# Fitting a minibinder to a Bilophila helix-turn-helix protein

How do you grip a surface where oily side chains are mixed with charges and exposed backbone? Nonpolar groups need a close fit, while polar groups need partners to replace the water they give up. That is the problem posed by this site on a helix-turn-helix domain-containing protein from Bilophila.

Target sequence, possibly a single domain of the protein: MLENDGTNNFFTVKKIPYLKATLGEQLKKARKSIPKLSQEQVAIALGTERSYVSRMERGIILPSINVLILLGEMYGVPASTLLLWTEQALSSHVSPQE

Starting design, an 87-residue minibinder: HERRFRRRLQRLLQEFIDLGSEVFAHGGSAELREAKARLEPRLREAEAVRDNPDSSRRTIQSVVIKFIAAMRRFLRVVEREERERHQ

Predicted complex (target, then binder):
Amino acid sequence: MLENDGTNNFFTVKKIPYLKATLGEQLKKARKSIPKLSQEQVAIALGTERSYVSRMERGIILPSINVLILLGEMYGVPASTLLLWTEQALSSHVSPQE
Amino acid sequence: HERRFRRRLQRLLQEFIDLGSEVFAHGGSAELREAKARLEPRLREAEAVRDNPDSSRRTIQSVVIKFIAAMRRFLRVVEREERERHQ
């Protein structure tokens, strides 16, 4: 069947559709729920450029677990909760469309 | 490079200082006073880092993250109390 990759390569894992976009939306919502917290402020805290934060929120890049935990500290939404919300949104993205 | 980072940090701190002045003008529920008390030492740490040219980038980042978290907590108290006044 297709899921038995039996691959002789290094490991390859199935890509989860819409993961980056869905997590990005959750991160954007979490940041925007905090008055006056800009992407530039988050970028300074992460030691990066505002464009990195923008691309993360737009679903162009997927943050590392380390970055996700730091964002959770800043936003007051633990990384585990951000992931839970992302999983719930992924299920709704598939399920409620008819 | 380090100069650009420190200028960005200075602008960020000034934005928070301005916000803090506006915020500290709020009248004093016990919860709001407690949140102010938690925020003040984080602001002082951020100012000390701004004024210490030897602060490492890692130290600066740690201080800024903690300051953002404290400011978030304070601003949520303000927002909730504003909402309760407009019920």

All structures and binding effects here are computed predictions, not experimental findings.

The starting binder uses helix 1 to meet the target around Q41 and I44, and helix 3 to reach target L37, A45 and M74. Each step makes one or two swaps in the running best, the top design so far.

## Helix 3 and the target's M74 patch

Step 1. How does I65W/R72Y alter the way the binder recognises the target? Prediction: recognition worsens sharply.

Binder I65 nestles among target A45, L70, E73 and M74. Binder R72 lies against target I34, M74 and Y75 and hydrogen bonds to the backbone of E73 and M74. The variant has no reliable pose. Tryptophan may be too bulky, and tyrosine cannot reproduce arginine's spread of hydrogen bond donors, but either swap could be responsible.

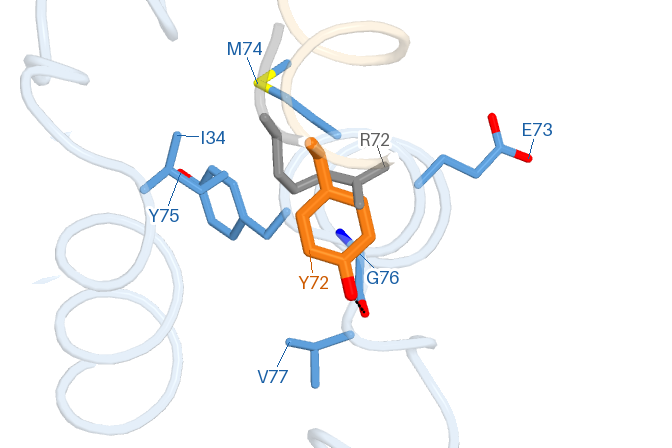
R72Y near target I34, E73, M74 and Y75, with the old side chain gray, the new one orange and target residues blue. Each close-up shows one of several predicted models, with close polar atoms joined by dashes; the discussion ignores those that don't recur across predictions.

Step 2. How does I65V stack up against the running best on binding? Prediction: behind it.

Valine is one carbon shorter than isoleucine. It still touches target E73 and M74 but no longer reaches A45 or L70, and binder R72 loses its bond to the target's E73 backbone. Isoleucine's extra reach seems to matter for spanning this patch.

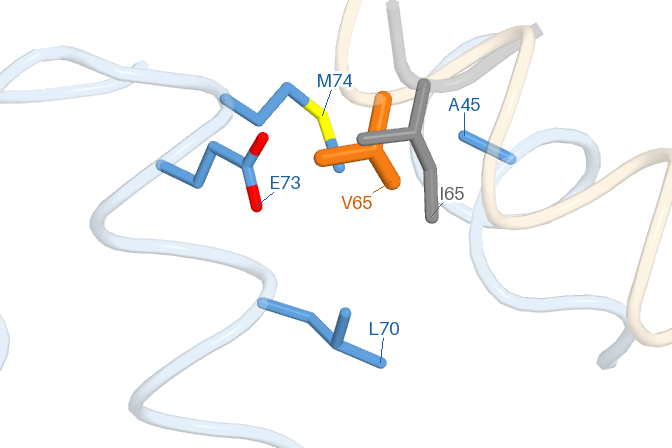
I65V with target A45, L70, E73 and M74.

## Around the target's Q41, I44 and A45

Step 3. Would F5M/V64W make the binder better? Prediction: probably not; it looks worse.

Binder F5, on helix 1, rests on target I44, while V64, on helix 3, meets target A45. No convincing placement emerges for the variant. Methionine gives up a flat ring and tryptophan demands much more room than valine, so either could upset the fit.

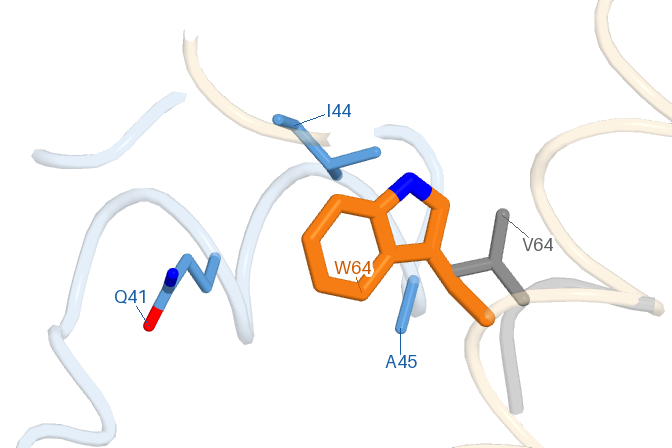
V64W beside target Q41, I44 and A45.

Step 4. What's the binding outcome of L12G/M71L? Prediction: no meaningful shift.

On helix 1, binder L12 covers target Q41 and I44. Glycine gives up that packing, but its backbone hydrogen bonds to Q41. Position 71, on helix 3, makes no lasting target contact as either residue. Elsewhere, binder Q61 gains contact with target A45 and binder R4 loses its salt bridge to target E49. The changes may cancel, and the starting design remains the running best.

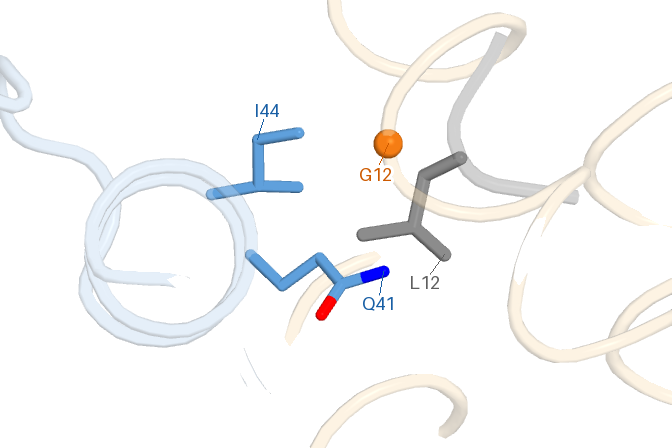
L12G with target Q41 and I44.

Step 5. What is the expected affinity change for Q61S/I68Y? Prediction: a large decrease.

Both positions lie on helix 3. Binder Q61 hydrogen bonds to the backbone of target L46, and I68 sits against target L37 and M74. The variant's pose is uncertain. A broad ring with a polar tip may suit that oily spot poorly, though this step cannot separate the swaps.

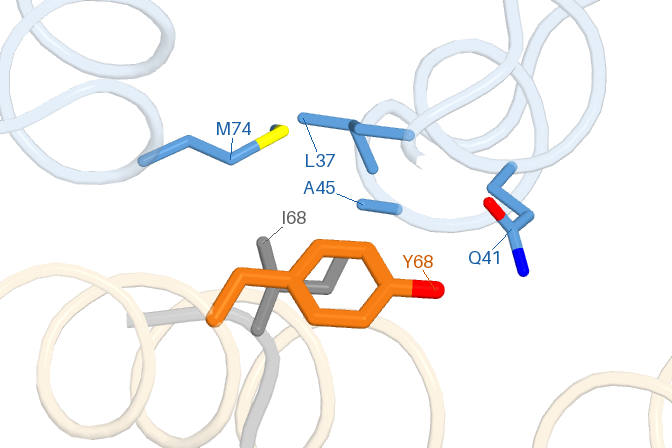
I68Y among target L37, Q41, A45 and M74.

Step 6. Does E15L help or harm binding? Prediction: it harms.

Position 15, on binder helix 1, only grazes target Q41 as either glutamate or leucine. Binder Q61 gains a hydrogen bond to the target's A45 backbone, while binder R72 loses its bond to the E73 backbone. These distant shifts offer no clear explanation, though leucine may be a poor neighbour for a polar amide.

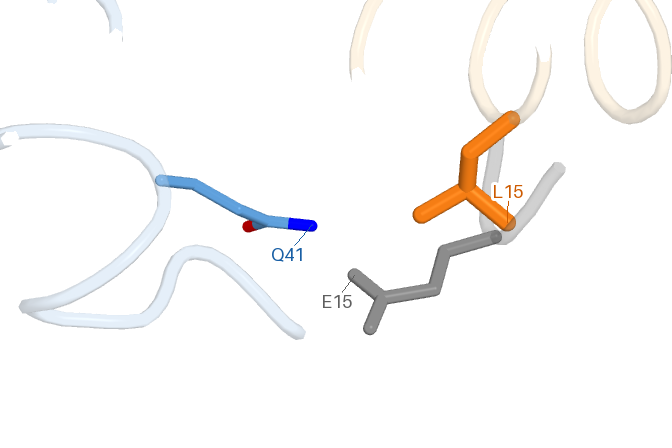
E15L next to target Q41.

Step 7. How does L12T/Q61L change recognition of the target? Prediction: it gets much worse.

The swaps replace the binder's leucine over target Q41 and I44 and the glutamine that bonds to the target's L46 backbone. No dependable pose results. Leucine's side chain cannot hydrogen bond, and threonine's branching is awkward in a helix; either may contribute.

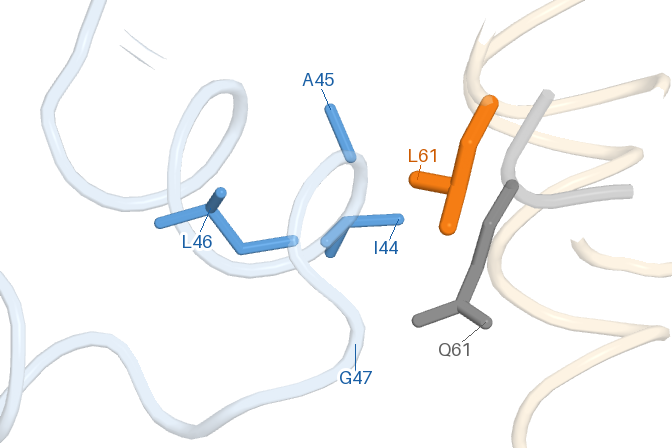
Q61L near target I44, A45, L46 and G47.

Step 8. Where does F16G/Q61R stand against the running best? Prediction: far behind it.

Binder F16, on helix 1, leans on target Q41. Glycine removes that ring and tends to loosen helices, while arginine puts a longer, charged chain where binder Q61 meets the target backbone. The variant cannot be placed with confidence, so both explanations remain guesses.

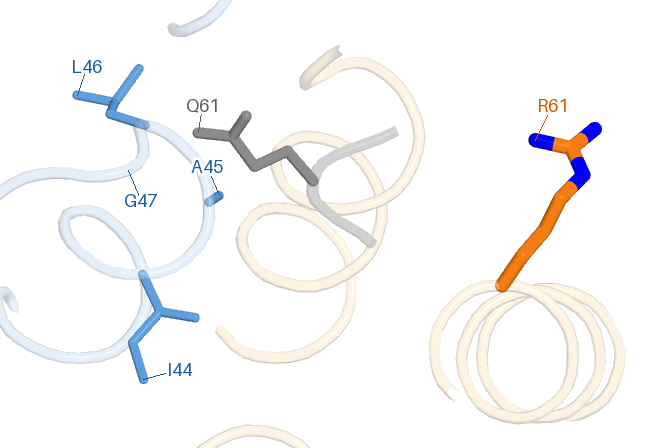
Q61R by target I44, A45, L46 and G47, with the variant overlaid on the earlier design's pose.

## Along helix 3

Step 9. Would Q61S/R72K improve the binder? Prediction: probably not; it looks far worse.

Both swaps alter binder side chains that hydrogen bond to the target backbone, and the resulting pose is unreliable. Lysine keeps arginine's charge but lacks its flat guanidinium group, which may be needed to engage target E73 and M74 together. Serine's share in the result is unknown.

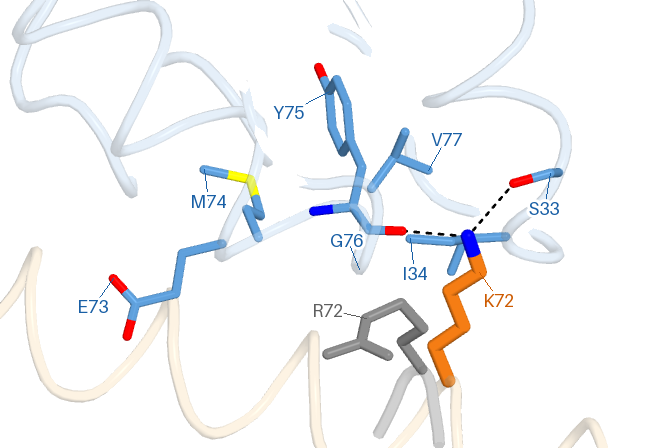
R72K with target S33, I34 and the stretch from E73 to V77.

Step 10. What does V64I/I68M do to binding? Prediction: a large reduction.

These look like mild swaps, yet the variant finds no settled position. Isoleucine adds a carbon against target A45, and methionine replaces a branched side chain with a flexible one against target L37 and M74. Shape may matter here as much as oiliness, though neither swap is tested alone.

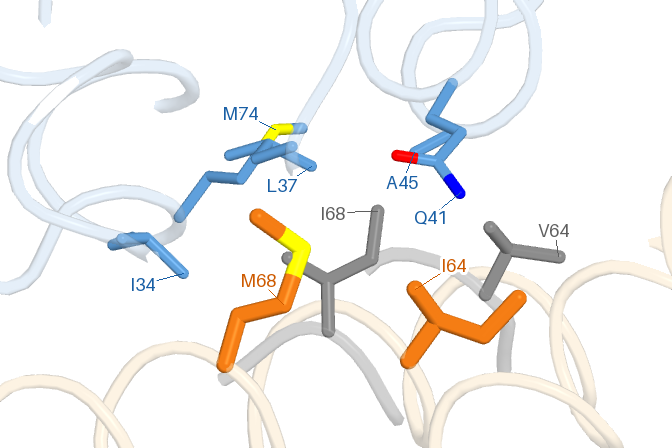
V64I and I68M with target I34, L37, Q41, A45 and M74.

## The binder's framework and positions 12 and 61

Step 11. What affinity change is expected for H26M? Prediction: an increase.

This binder loop position has no steady contact with the target before or after, but the interface rearranges. Binder L12 gains target A45, F16 moves from target Q41 to L37, and Q61 adds a hydrogen bond to the target's A45 backbone. Binder R4 loses its salt bridge to target E49, and R8 its bond to the target's T48 backbone. The effect is presumably indirect, perhaps through how the helices settle. H26M joins the running best.

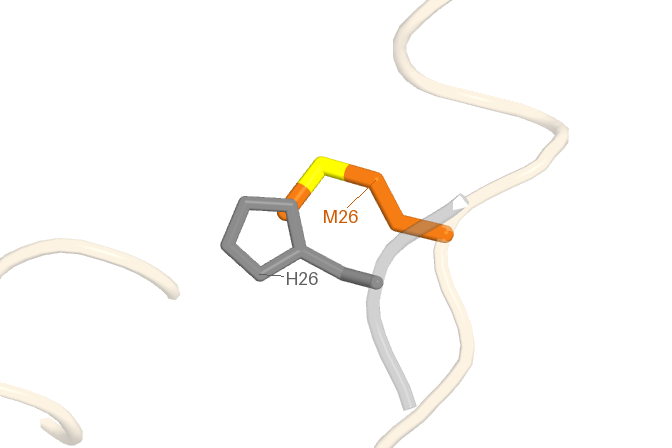
H26M, with the earlier binder overlaid on the variant's pose and no target residue near enough to draw.

Step 12. Does L12A/Q61S help or harm binding? Prediction: it helps.

Binder A12 trades leucine's packing against target Q41, I44 and A45 for a backbone hydrogen bond to Q41, much as glycine did. Binder S61 keeps the bond to the target's A45 backbone but drops the one to L46. Binder R8 regains the target's T48 backbone and forms a salt bridge with E49, and F16 returns to target Q41, although binder F5, L9 and R72 shed some contacts.

Smaller side chains may let the helices seat differently. Neither swap earns sole credit, but serine is evidently acceptable here, which points suspicion at its partners in steps 5 and 9, albeit on a different background. Both swaps are carried forward.

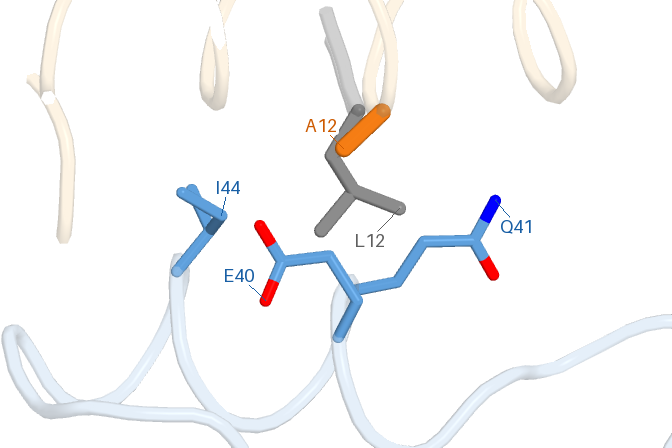
L12A with target E40, Q41 and I44, the earlier binder overlaid on the variant's pose.

Step 13. How does the binder's A46L/R50V affect recognition? Prediction: recognition improves.

Both positions are on helix 2 and stay clear of the target. Binder E15 gains a hydrogen bond to target Q41, while A12 loses its bond to Q41 and F16 its contact with target L37. The more hydrophobic side chains might steady the binder's fold, but the contacts do not establish why. Both swaps enter the running best.

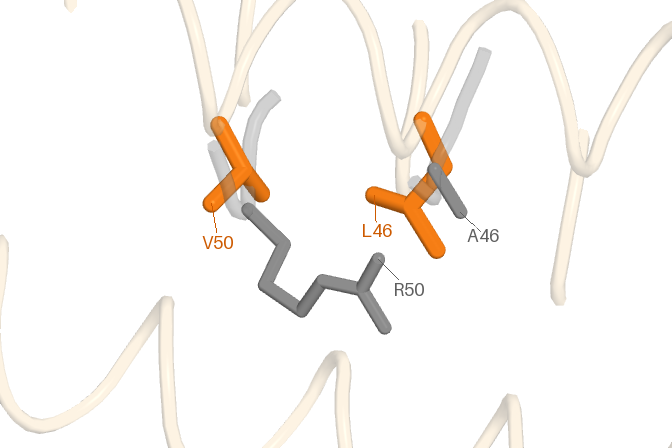
Binder swaps A46L and R50V, with no target residue close enough to show.

## The edges of the interface

Step 14. How does A69L/L75Y compare with the running best? Prediction: well behind it.

On helix 3, binder A69 only brushes target E73 and M74, whereas leucine presses against them. Binder position 75 touches target P35 as either leucine or tyrosine. Meanwhile binder F5 loses target I44, E15 loses its bond to target Q41, and I65 loses target A45. The added bulk may lever the binder away from its other contacts.

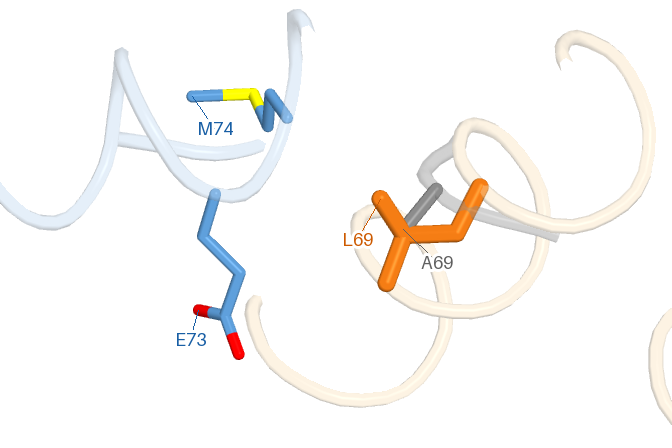
A69L beside target E73 and M74.

Step 15. Would E15Q/R38A make a better binder? Prediction: probably not; it looks worse.

Binder E15 hydrogen bonds to target Q41, but glutamine only skims it. Position 38, on helix 2, has no stable target contact either way. A charged carboxylate may be the better partner for Q41's amide, although R38A could act through the fold.

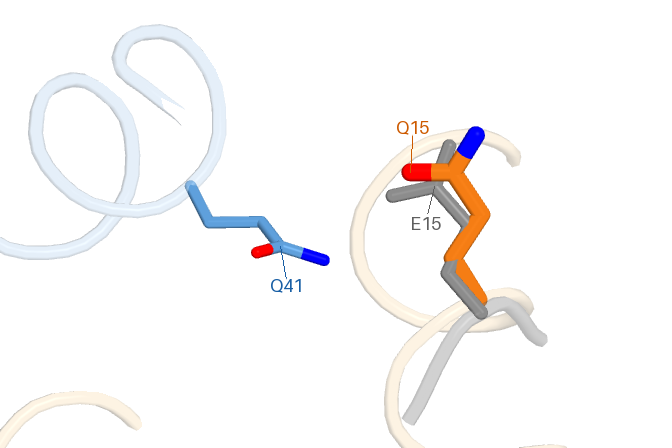
E15Q with target Q41.

Step 16. What's the outcome of E15Q/L19S for binding? Prediction: a reduction.

Glutamine again loses the bond to target Q41, and serine gives up binder L19's faint contact with target K36 further along helix 1. E15Q has now accompanied predicted losses with different partners. Together with E15L, that suggests a preference for glutamate.

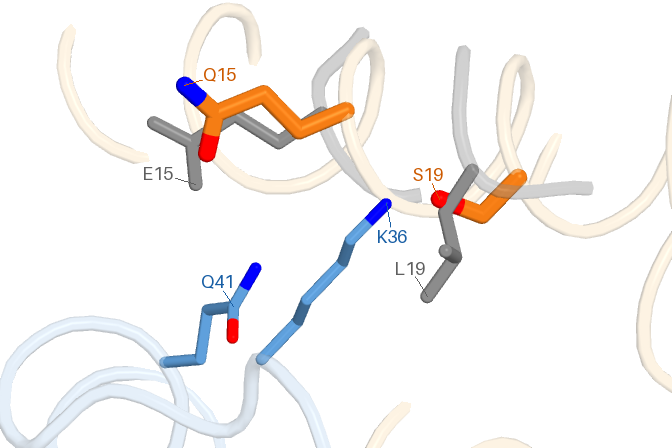
E15Q and L19S with target Q41 and K36.

## What this target wants

The overall best comes from step 13 and carries L12A/H26M/A46L/R50V/Q61S. It is predicted to bind far better than the start, with a confidently modelled interface.

Final sequence: HERRFRRRLQRALQEFIDLGSEVFAMGGSAELREAKARLEPRLRELEAVVDNPDSSRRTISSVVIKFIAAMRRFLRVVEREERERHQ

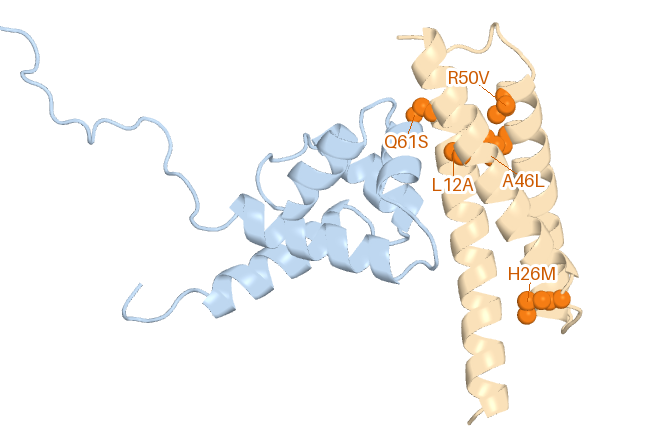
The final complex, with the target pale blue, the binder pale orange and side chains that differ from the start as orange spheres.

The predictions favor a closely fitted nonpolar strip on binder helix 3: V64 against target A45, I65 spanning A45, L70, E73 and M74, and I68 against L37 and M74. Hydrogen bond donors flank it, with binder S61 at the target's A45 backbone, R72 at the E73 and M74 backbone, and R76 at S33.

On helix 1, the favored design sets F5 against target I44 and F16 against Q41, with E15 hydrogen bonding to Q41. Binder R4 and R8 pair with the target's acidic E49, R8 also with E40, and binder E22 with target K36. Small residues at binder positions 12 and 61 do well together, and hydrophobic swaps away from the interface are worth exploring.

The predictions argue most directly against shortening binder I65 or putting leucine at 15. On evidence from paired swaps, they also discourage replacing R72, reshaping 64 and 68, neutralising E15, and adding bulk at 69 and 75.